Engineer: This site on an alpha/beta hydrolase from Bacteroidota is largely hydrophobic, formed from helices, loops and a strand with backbone groups available for hydrogen bonding. How does a nanobody cover the greasy surface while satisfying the polar groups?

The target sequence is: EQMIALAKMPFDFGDANISKITAPVLIISGDNDGLDKIELIKTYQLLGGAVAADLGAMPKSQLAIVPAQGHVTLMMQTATILNYLDSFLK

The starting nanobody is: EVQLVESGGGLVQAGDSLRLSCTASGRTSNILKIAWFRQAPGKEREFVSVISWYDGSTDYADSVRGRFSISADSAKNTVYLQMNSLKPEDTAVYYCAVFQPLSSNAIIITRENVHWGQGTQVTVSS

Co-folded model of the target and the binder:
Amino acid sequence: EQMIALAKMPFDFGDANISKITAPVLIISGDNDGLDKIELIKTYQLLGGAVAADLGAMPKSQLAIVPAQGHVTLMMQTATILNYLDSFLK
Amino acid sequence: EVQLVESGGGLVQAGDSLRLSCTASGRTSNILKIAWFRQAPGKEREFVSVISWYDGSTDYADSVRGRFSISADSAKNTVYLQMNSLKPEDTAVYYCAVFQPLSSNAIIITRENVHWGQGTQVTVSS
């Protein structure tokens, strides 16, 4: 099919203050996608993540940093995205 | 917010075809993927097919590969699922879902940013 017009990808990480979101959040980032990973981890901590969960409750928010992915190539990883999404939505 | 309307379900015989439609309206920017899922009574919801809005690529669950075909008409914000050679085990409520990440640099998803239609029933008689 050649009838699909590709959506522009005007994603803007800084426009949303995700640390203020109280609902569970799934974050999927490429390891080489241009985002500051230190700030990403700090954001995940503010969402309740990055804790030692084996002896406690698992945080509801989740983080994946996908190896060998830039911004554009990450968007093409359909199976990976759907796998994380399906698990997150259960 | 985005709204999704599915249509095209119905009662058919084994071997028949159906074409489902999913039309997105409202806030349709930043769509990453549109997918079809299905749920049979007493079963978990399962993935059926997906189309990537970004580059038009498609994928299918193994159980439907070769029989189902997903396509889109971006001018109408509509995704189609052509279902051929239908079997009784394809009986389910079919849902479309749209993934609209919150950020352009990372994929950031809450349940409020994965939007589901209300579903359309497909029943395949033997």

Analyst: All structures and binding effects here are computed from modelled interfaces, not measured. Numbering runs sequentially along each chain, without an antibody scheme. The binder's CDR3 pairs with the target strand, Ile107 bonding backbone to backbone with target Ile28, and Ile109 with target Leu26. CDR1, CDR2 and part of the framework meet the helices.

Engineer: Each step modifies the baseline, our best design so far. What does Tyr54→Lys do in the binder's CDR2?

Analyst: The predicted effect is negative. Tyr54 rests against target Val72, and a flexible, charged lysine probably replaces that ring poorly. The variant cannot be placed reliably, so this is an inference.

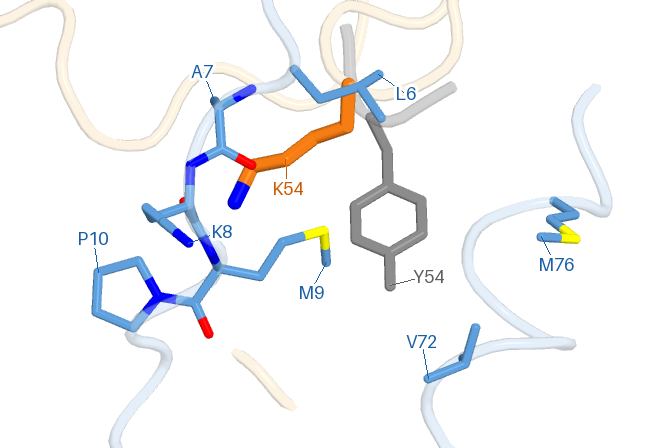
Tyr54→Lys is laid onto the earlier pose near target Val72 and Met76, with the old side chain gray, the new one orange and target residues blue. Throughout, dashed lines are the polar contacts of just the one model drawn; a bond that most other predictions lack is treated as absent in the text.

Engineer: And Ser57→Thr + Pro101→Arg + Ser104→Gln?

Analyst: The calculation disfavors the set. Ser57 in CDR2 grazes target Thr78. In CDR3, Pro101 has no consistent partner, and the backbone of Ser104 bonds to target His71. Losing proline might loosen the loop, but the new pose is uncertain and no swap can be singled out.

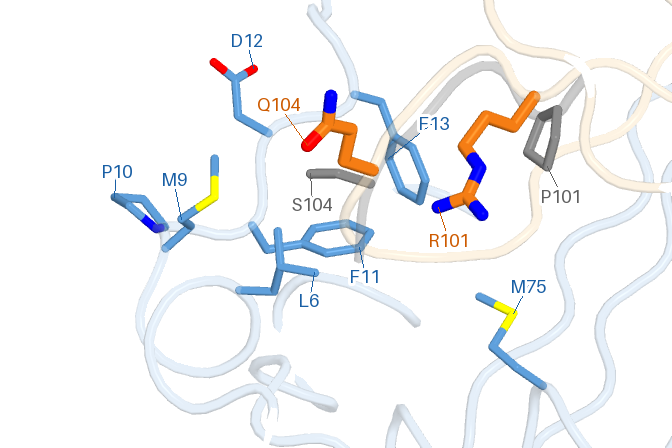
Ser104→Gln and Pro101→Arg are shown with target Phe11, Phe13 and Met75.

Engineer: What about Ser104→Tyr alone?

Analyst: It is predicted to be neutral, so the baseline stays. The bond to target His71 uses the binder's backbone, which may explain the tolerance, although the model leaves tyrosine's contacts unresolved.

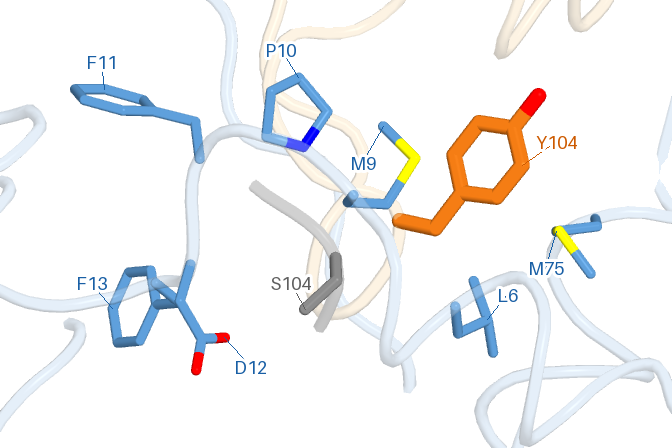
Ser104→Tyr is shown with target Phe11, Phe13 and Met75.

Engineer: How does Ile31→Val + Ser52→Arg + Thr110→Lys fare?

Analyst: It is computed to be unfavorable. Ile31 in CDR1 has no regular contact, Ser52 in CDR2 hydrogen-bonds to target Thr78, and Thr110 in CDR3 lies against target Val25. Long cationic side chains may fit those two contacts badly, but no dependable pose confirms it.

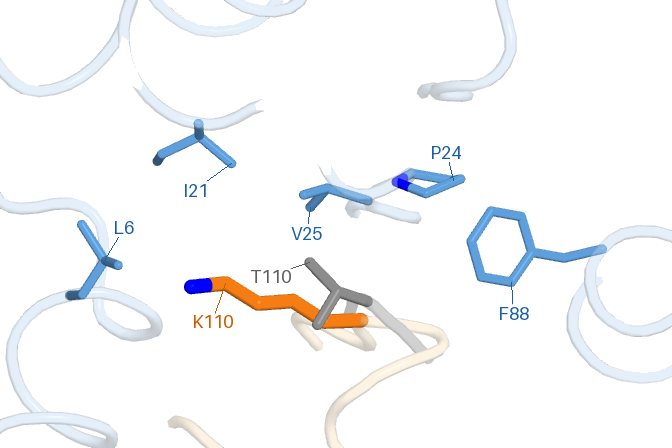
Thr110→Lys is shown with target Pro24, Val25 and Phe88.

Engineer: What happens with Ile109→Leu, in the paired stretch of CDR3?

Analyst: The predicted effect is positive, and this becomes the baseline. The backbone bond to target Leu26 survives, while the contact with target Leu85 disappears, as does binder Lys33's contact with target Ile81. Those losses don't explain the gain.

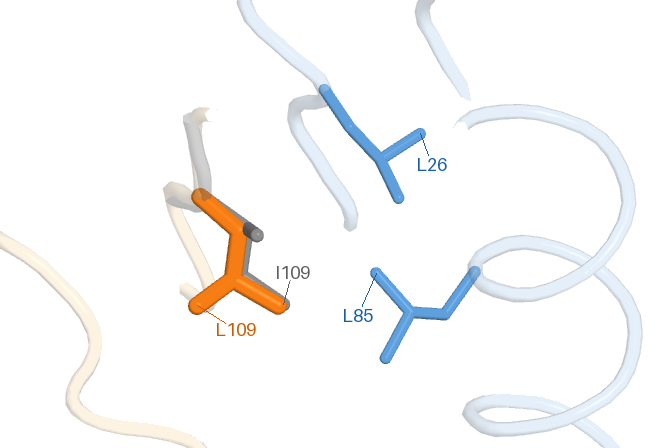
Ile109→Leu is shown with target Leu26 and Leu85.

Engineer: With Leu109 in place, what about Ser103→Met + Ile107→Trp + Val114→Glu, all in CDR3?

Analyst: That is predicted to be strongly deleterious. Ser103 only brushes target Phe13, but Ile107 nestles among target Ile28, Leu74 and Ile81, and Val114 touches target Leu85. Tryptophan could crowd the first spot and glutamate could bury a charge at the second, though the variant has no trustworthy pose.

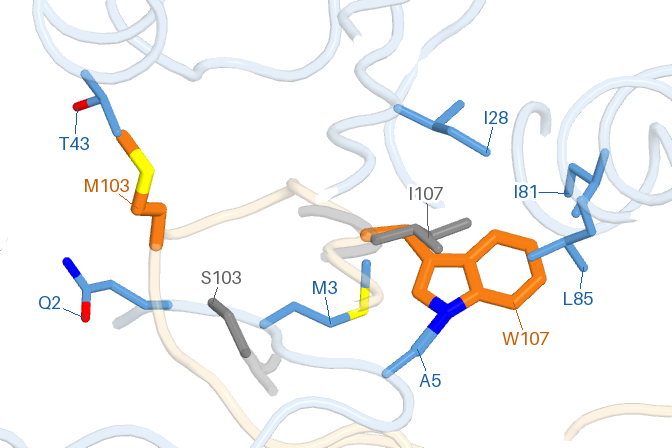
Ile107→Trp and Ser103→Met are shown with target Ile28, Ile81 and Leu85.

Engineer: And Ile108→Phe, within the same strand pairing?

Analyst: It is heavily disfavored by the calculation. Ile108 contacts target Phe13 and Ile18, and the variant's placement is unclear. Phenylalanine is also hydrophobic, so shape is the likely problem: a broad ring replaces a branched side chain well suited to a strand.

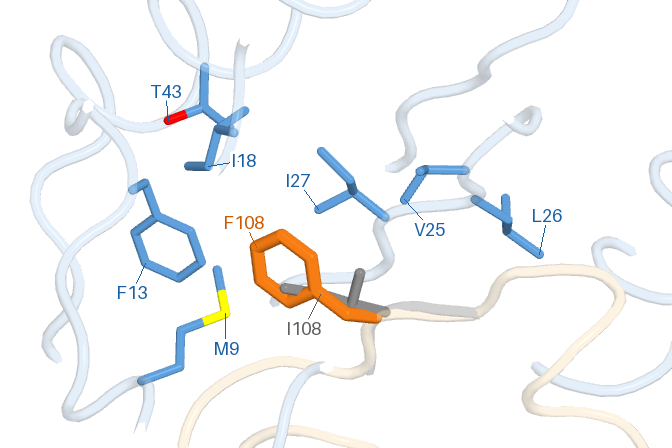
Ile108→Phe is shown with target Phe13, Ile18 and Ile27.

Engineer: What does Thr110→Ser do?

Analyst: Its predicted effect is negative. Threonine leans on target Val25, and serine lacks its methyl group and branching. Either could matter, but the model settles on no clear arrangement.

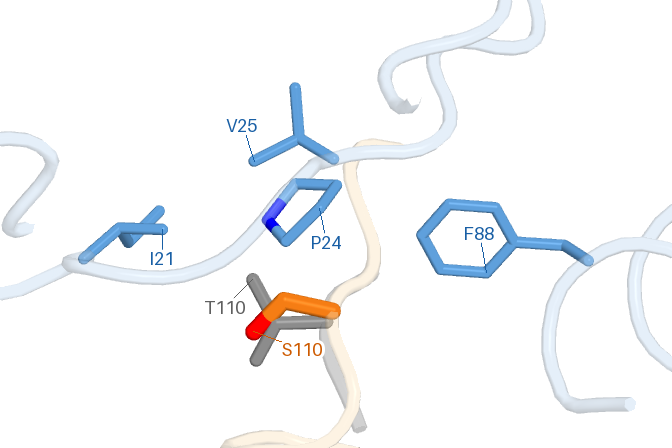
Thr110→Ser is shown with target Pro24, Val25 and Phe88.

Engineer: How about Val50→Phe in CDR2?

Analyst: The swap is computed to be unfavorable. Valine fits against target Thr78 and Leu82, where a ring may be too bulky. The resulting geometry is uncertain.

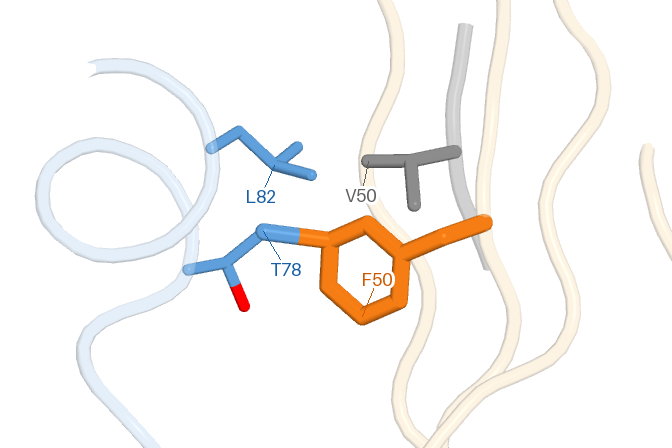
Val50→Phe is shown with target Thr78 and Leu82.

Engineer: And Leu32→Lys + Asn105→Asp + Ile107→Tyr?

Analyst: The predicted effect is strongly negative. Leu32 in CDR1 touches target Met75, while Asn105 in CDR3 meets target Leu35 and bonds through its backbone to target His71. The set puts charges beside hydrophobic partners and a ring in Ile107's niche. Any of these could hurt, and no reliable pose separates them.

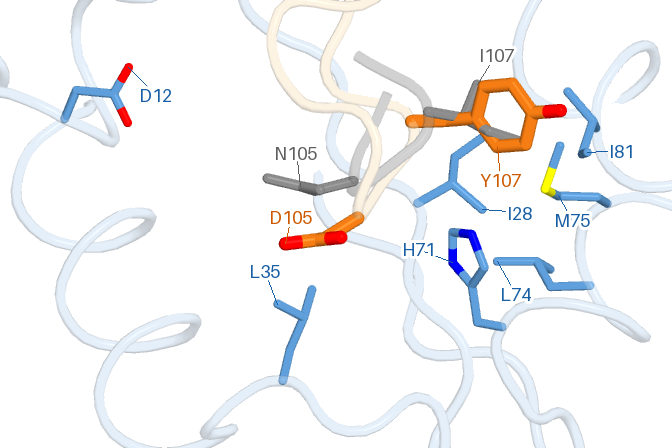
Ile107→Tyr and Asn105→Asp are shown with target Ile28, Leu35, His71 and Leu74.

Engineer: What about Ser103→Tyr?

Analyst: The calculation is indifferent, so serine stays. Where serine skims target Phe13, tyrosine contacts target Phe11 and Phe13 and hydrogen-bonds to the latter's backbone. Binder Tyr54 also gains target Met75, and binder Ile108 gains target Ile27. The added contacts bring no predicted advantage, for reasons that aren't evident.

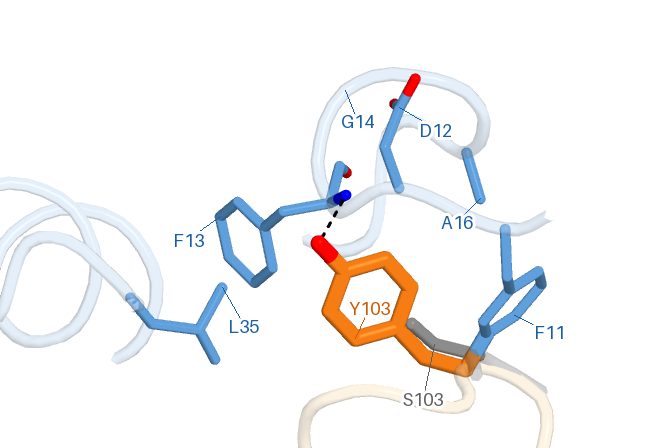
Ser103→Tyr is shown with target Phe11 and Phe13.

Engineer: What happens with Lys33→Met in CDR1?

Analyst: It is predicted to be strongly beneficial and is carried forward. Lysine hydrogen-bonds to target Thr78 and the backbone of target Met75. Methionine gives up those bonds and settles against target Thr78, Ile81 and Leu82, probably sparing the cost of burying a charge.

The pose shifts too. Binder Tyr54 reaches target Met75, binder Ser57 bonds to target Thr78, and binder Phe99 meets target Leu89. Binder Glu44 loses its salt bridge to target Lys90, and binder Ile108 leaves target Phe13.

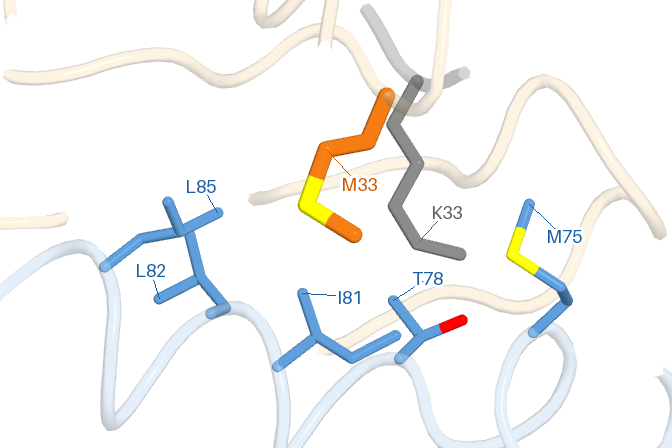
Lys33→Met is shown with target Met75, Thr78, Ile81 and Leu82.

Engineer: From there, what about Leu102→Met + Ala106→Pro + Arg111→Lys in CDR3?

Analyst: The calculation favors the set, making it the new baseline. Ala106 touches target Ser29, whereas proline adds target Ile27 and Leu35 and may stiffen the loop. Position 102 trades target Met3, Leu6 and Ala7 for a glancing contact with target Met9. Lys111 lies along target Phe88 and Leu89 without arginine's bonds to their backbone.

As the pose moves, binder Asn105 loses its bond to target His71, and binder Ile108 leaves target Met9. The credit belongs to the swaps as a group.

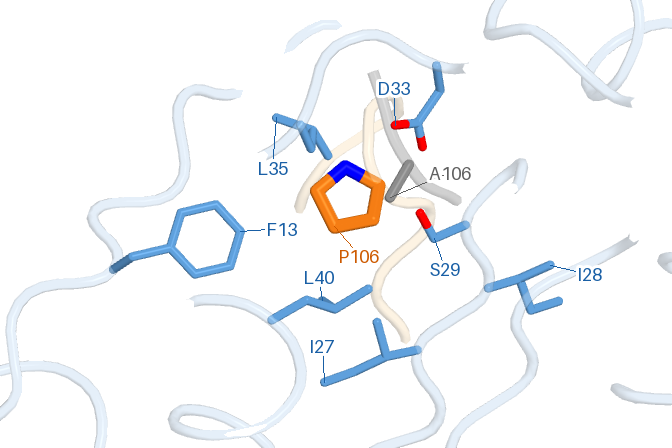
Ala106→Pro is shown with target Ile27, Ser29 and Leu35.

Engineer: And Ser104→Asn on that baseline?

Analyst: It is predicted to be neutral and is not kept. Both residues touch target Met75, so the amide seems to add little.

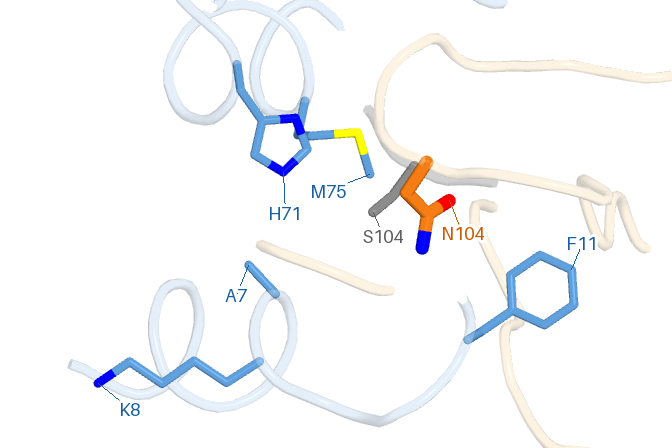
Ser104→Asn is shown with target His71 and Met75.

Engineer: How does Leu32→Phe fare?

Analyst: The computed effect is negligible, so leucine remains. The ring keeps target Met75 and adds target Ile81. Binder Tyr54 gains target Met3 while binder Ser52 loses target Thr78, so the changes may cancel.

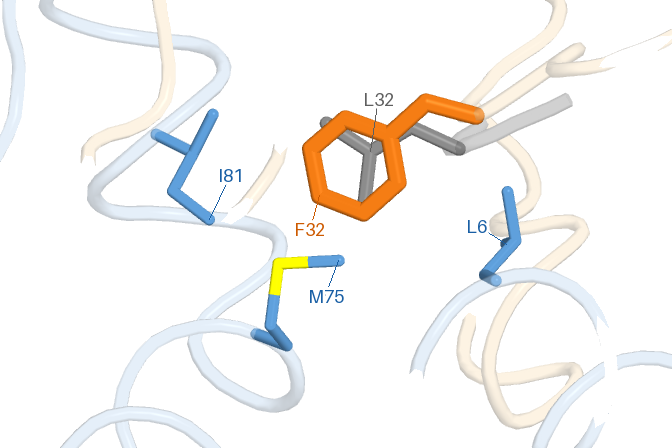
Leu32→Phe is shown with target Met75 and Ile81.

Engineer: What about Asp55→Tyr in CDR2?

Analyst: This is predicted to be deleterious. Aspartate touches target Met76, and tyrosine extends to target Met3, Val72 and Met75 as well. Its neighbors rearrange, though: binder Tyr54 exchanges target Met75 for target Gln2, binder Ser52 leaves target Thr78, and binder Ser57 moves its bond from that threonine to target Met76's backbone. The disruption may outweigh the added coverage.

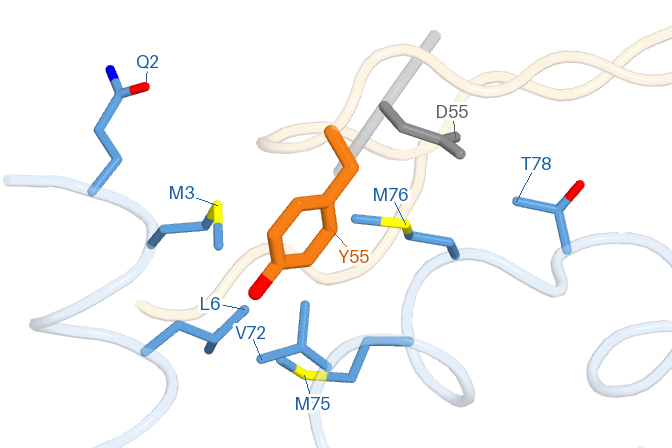
Asp55→Tyr is shown with target Met3, Val72, Met75 and Met76.

Engineer: And Gly56→Ser next door?

Analyst: The prediction is essentially unchanged, and glycine stays. It grazes target Met3, while serine finds no lasting partner, suggesting a peripheral position. Binder Ile108 regains target Phe13 without evident benefit.

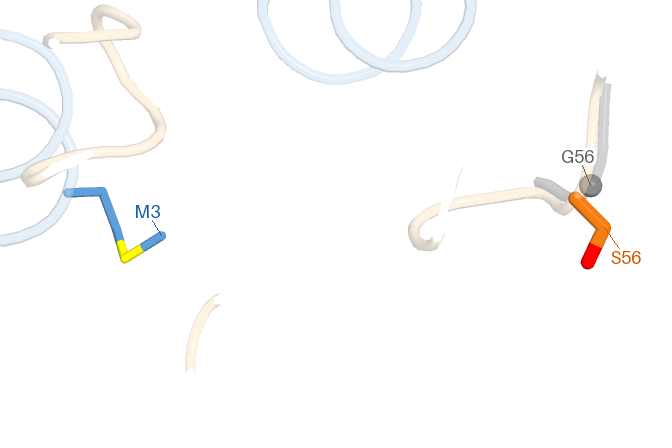
Gly56→Ser is shown with target Met3.

Engineer: What does Trp53→Ser do, also in CDR2?

Analyst: It is computed to be neutral, leaving the baseline as it is. Tryptophan has no consistent target contact and serine only skims target Ile4, so the large ring apparently contributes little.

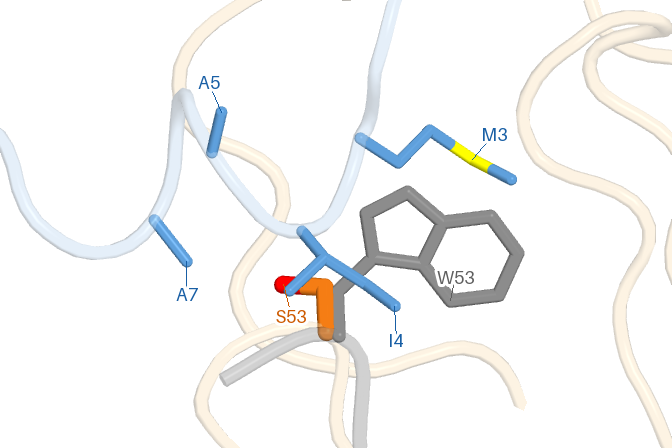
Trp53→Ser is shown with target Met3 and Ile4.

Engineer: Which design comes out best overall?

Analyst: The one carrying Lys33→Met + Leu102→Met + Ala106→Pro + Ile109→Leu + Arg111→Lys. The calculation favors it strongly over the start and models its interface with confidence.

Its sequence is: EVQLVESGGGLVQAGDSLRLSCTASGRTSNILMIAWFRQAPGKEREFVSVISWYDGSTDYADSVRGRFSISADSAKNTVYLQMNSLKPEDTAVYYCAVFQPMSSNPIILTKENVHWGQGTQVTVSS

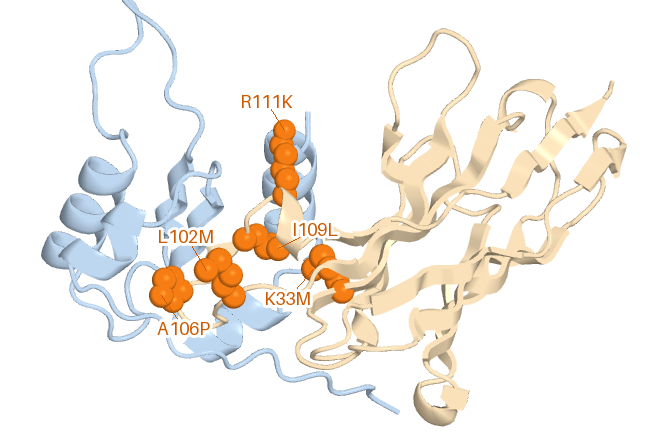
The whole final complex shows the target in pale blue and the binder in pale orange, with side chains that differ from the start as orange spheres.

Engineer: So what does this target want from a binder?

Analyst: The predictions favor a CDR3 that pairs with target Leu26 and Ile28, using aliphatic Ile107, Ile108 and Leu109, followed by threonine rather than serine against target Val25. Binder Pro106 and Lys111 flank that stretch, though their support comes only from a combined swap.

On the helices, they favor an uncharged, hydrophobic Met33 against target Ile81 and Leu82, with a compact Val50 nearby. Binder Leu32 and Tyr54 cover target Met75, binder Phe99 covers target Leu82, Leu85 and Leu89, and small polar residues at binder positions 52 and 57 meet target Thr78.

They argue against lysine at binder positions 33 and 54, against the rings tried at 50, 55 and 108 and, less certainly, against rings at 107. Binder positions 53, 56, 103 and 104 tolerate the single swaps tried. Extra contacts alone do not secure better predicted binding, which appears to depend on hydrophobic side chains of the right shape.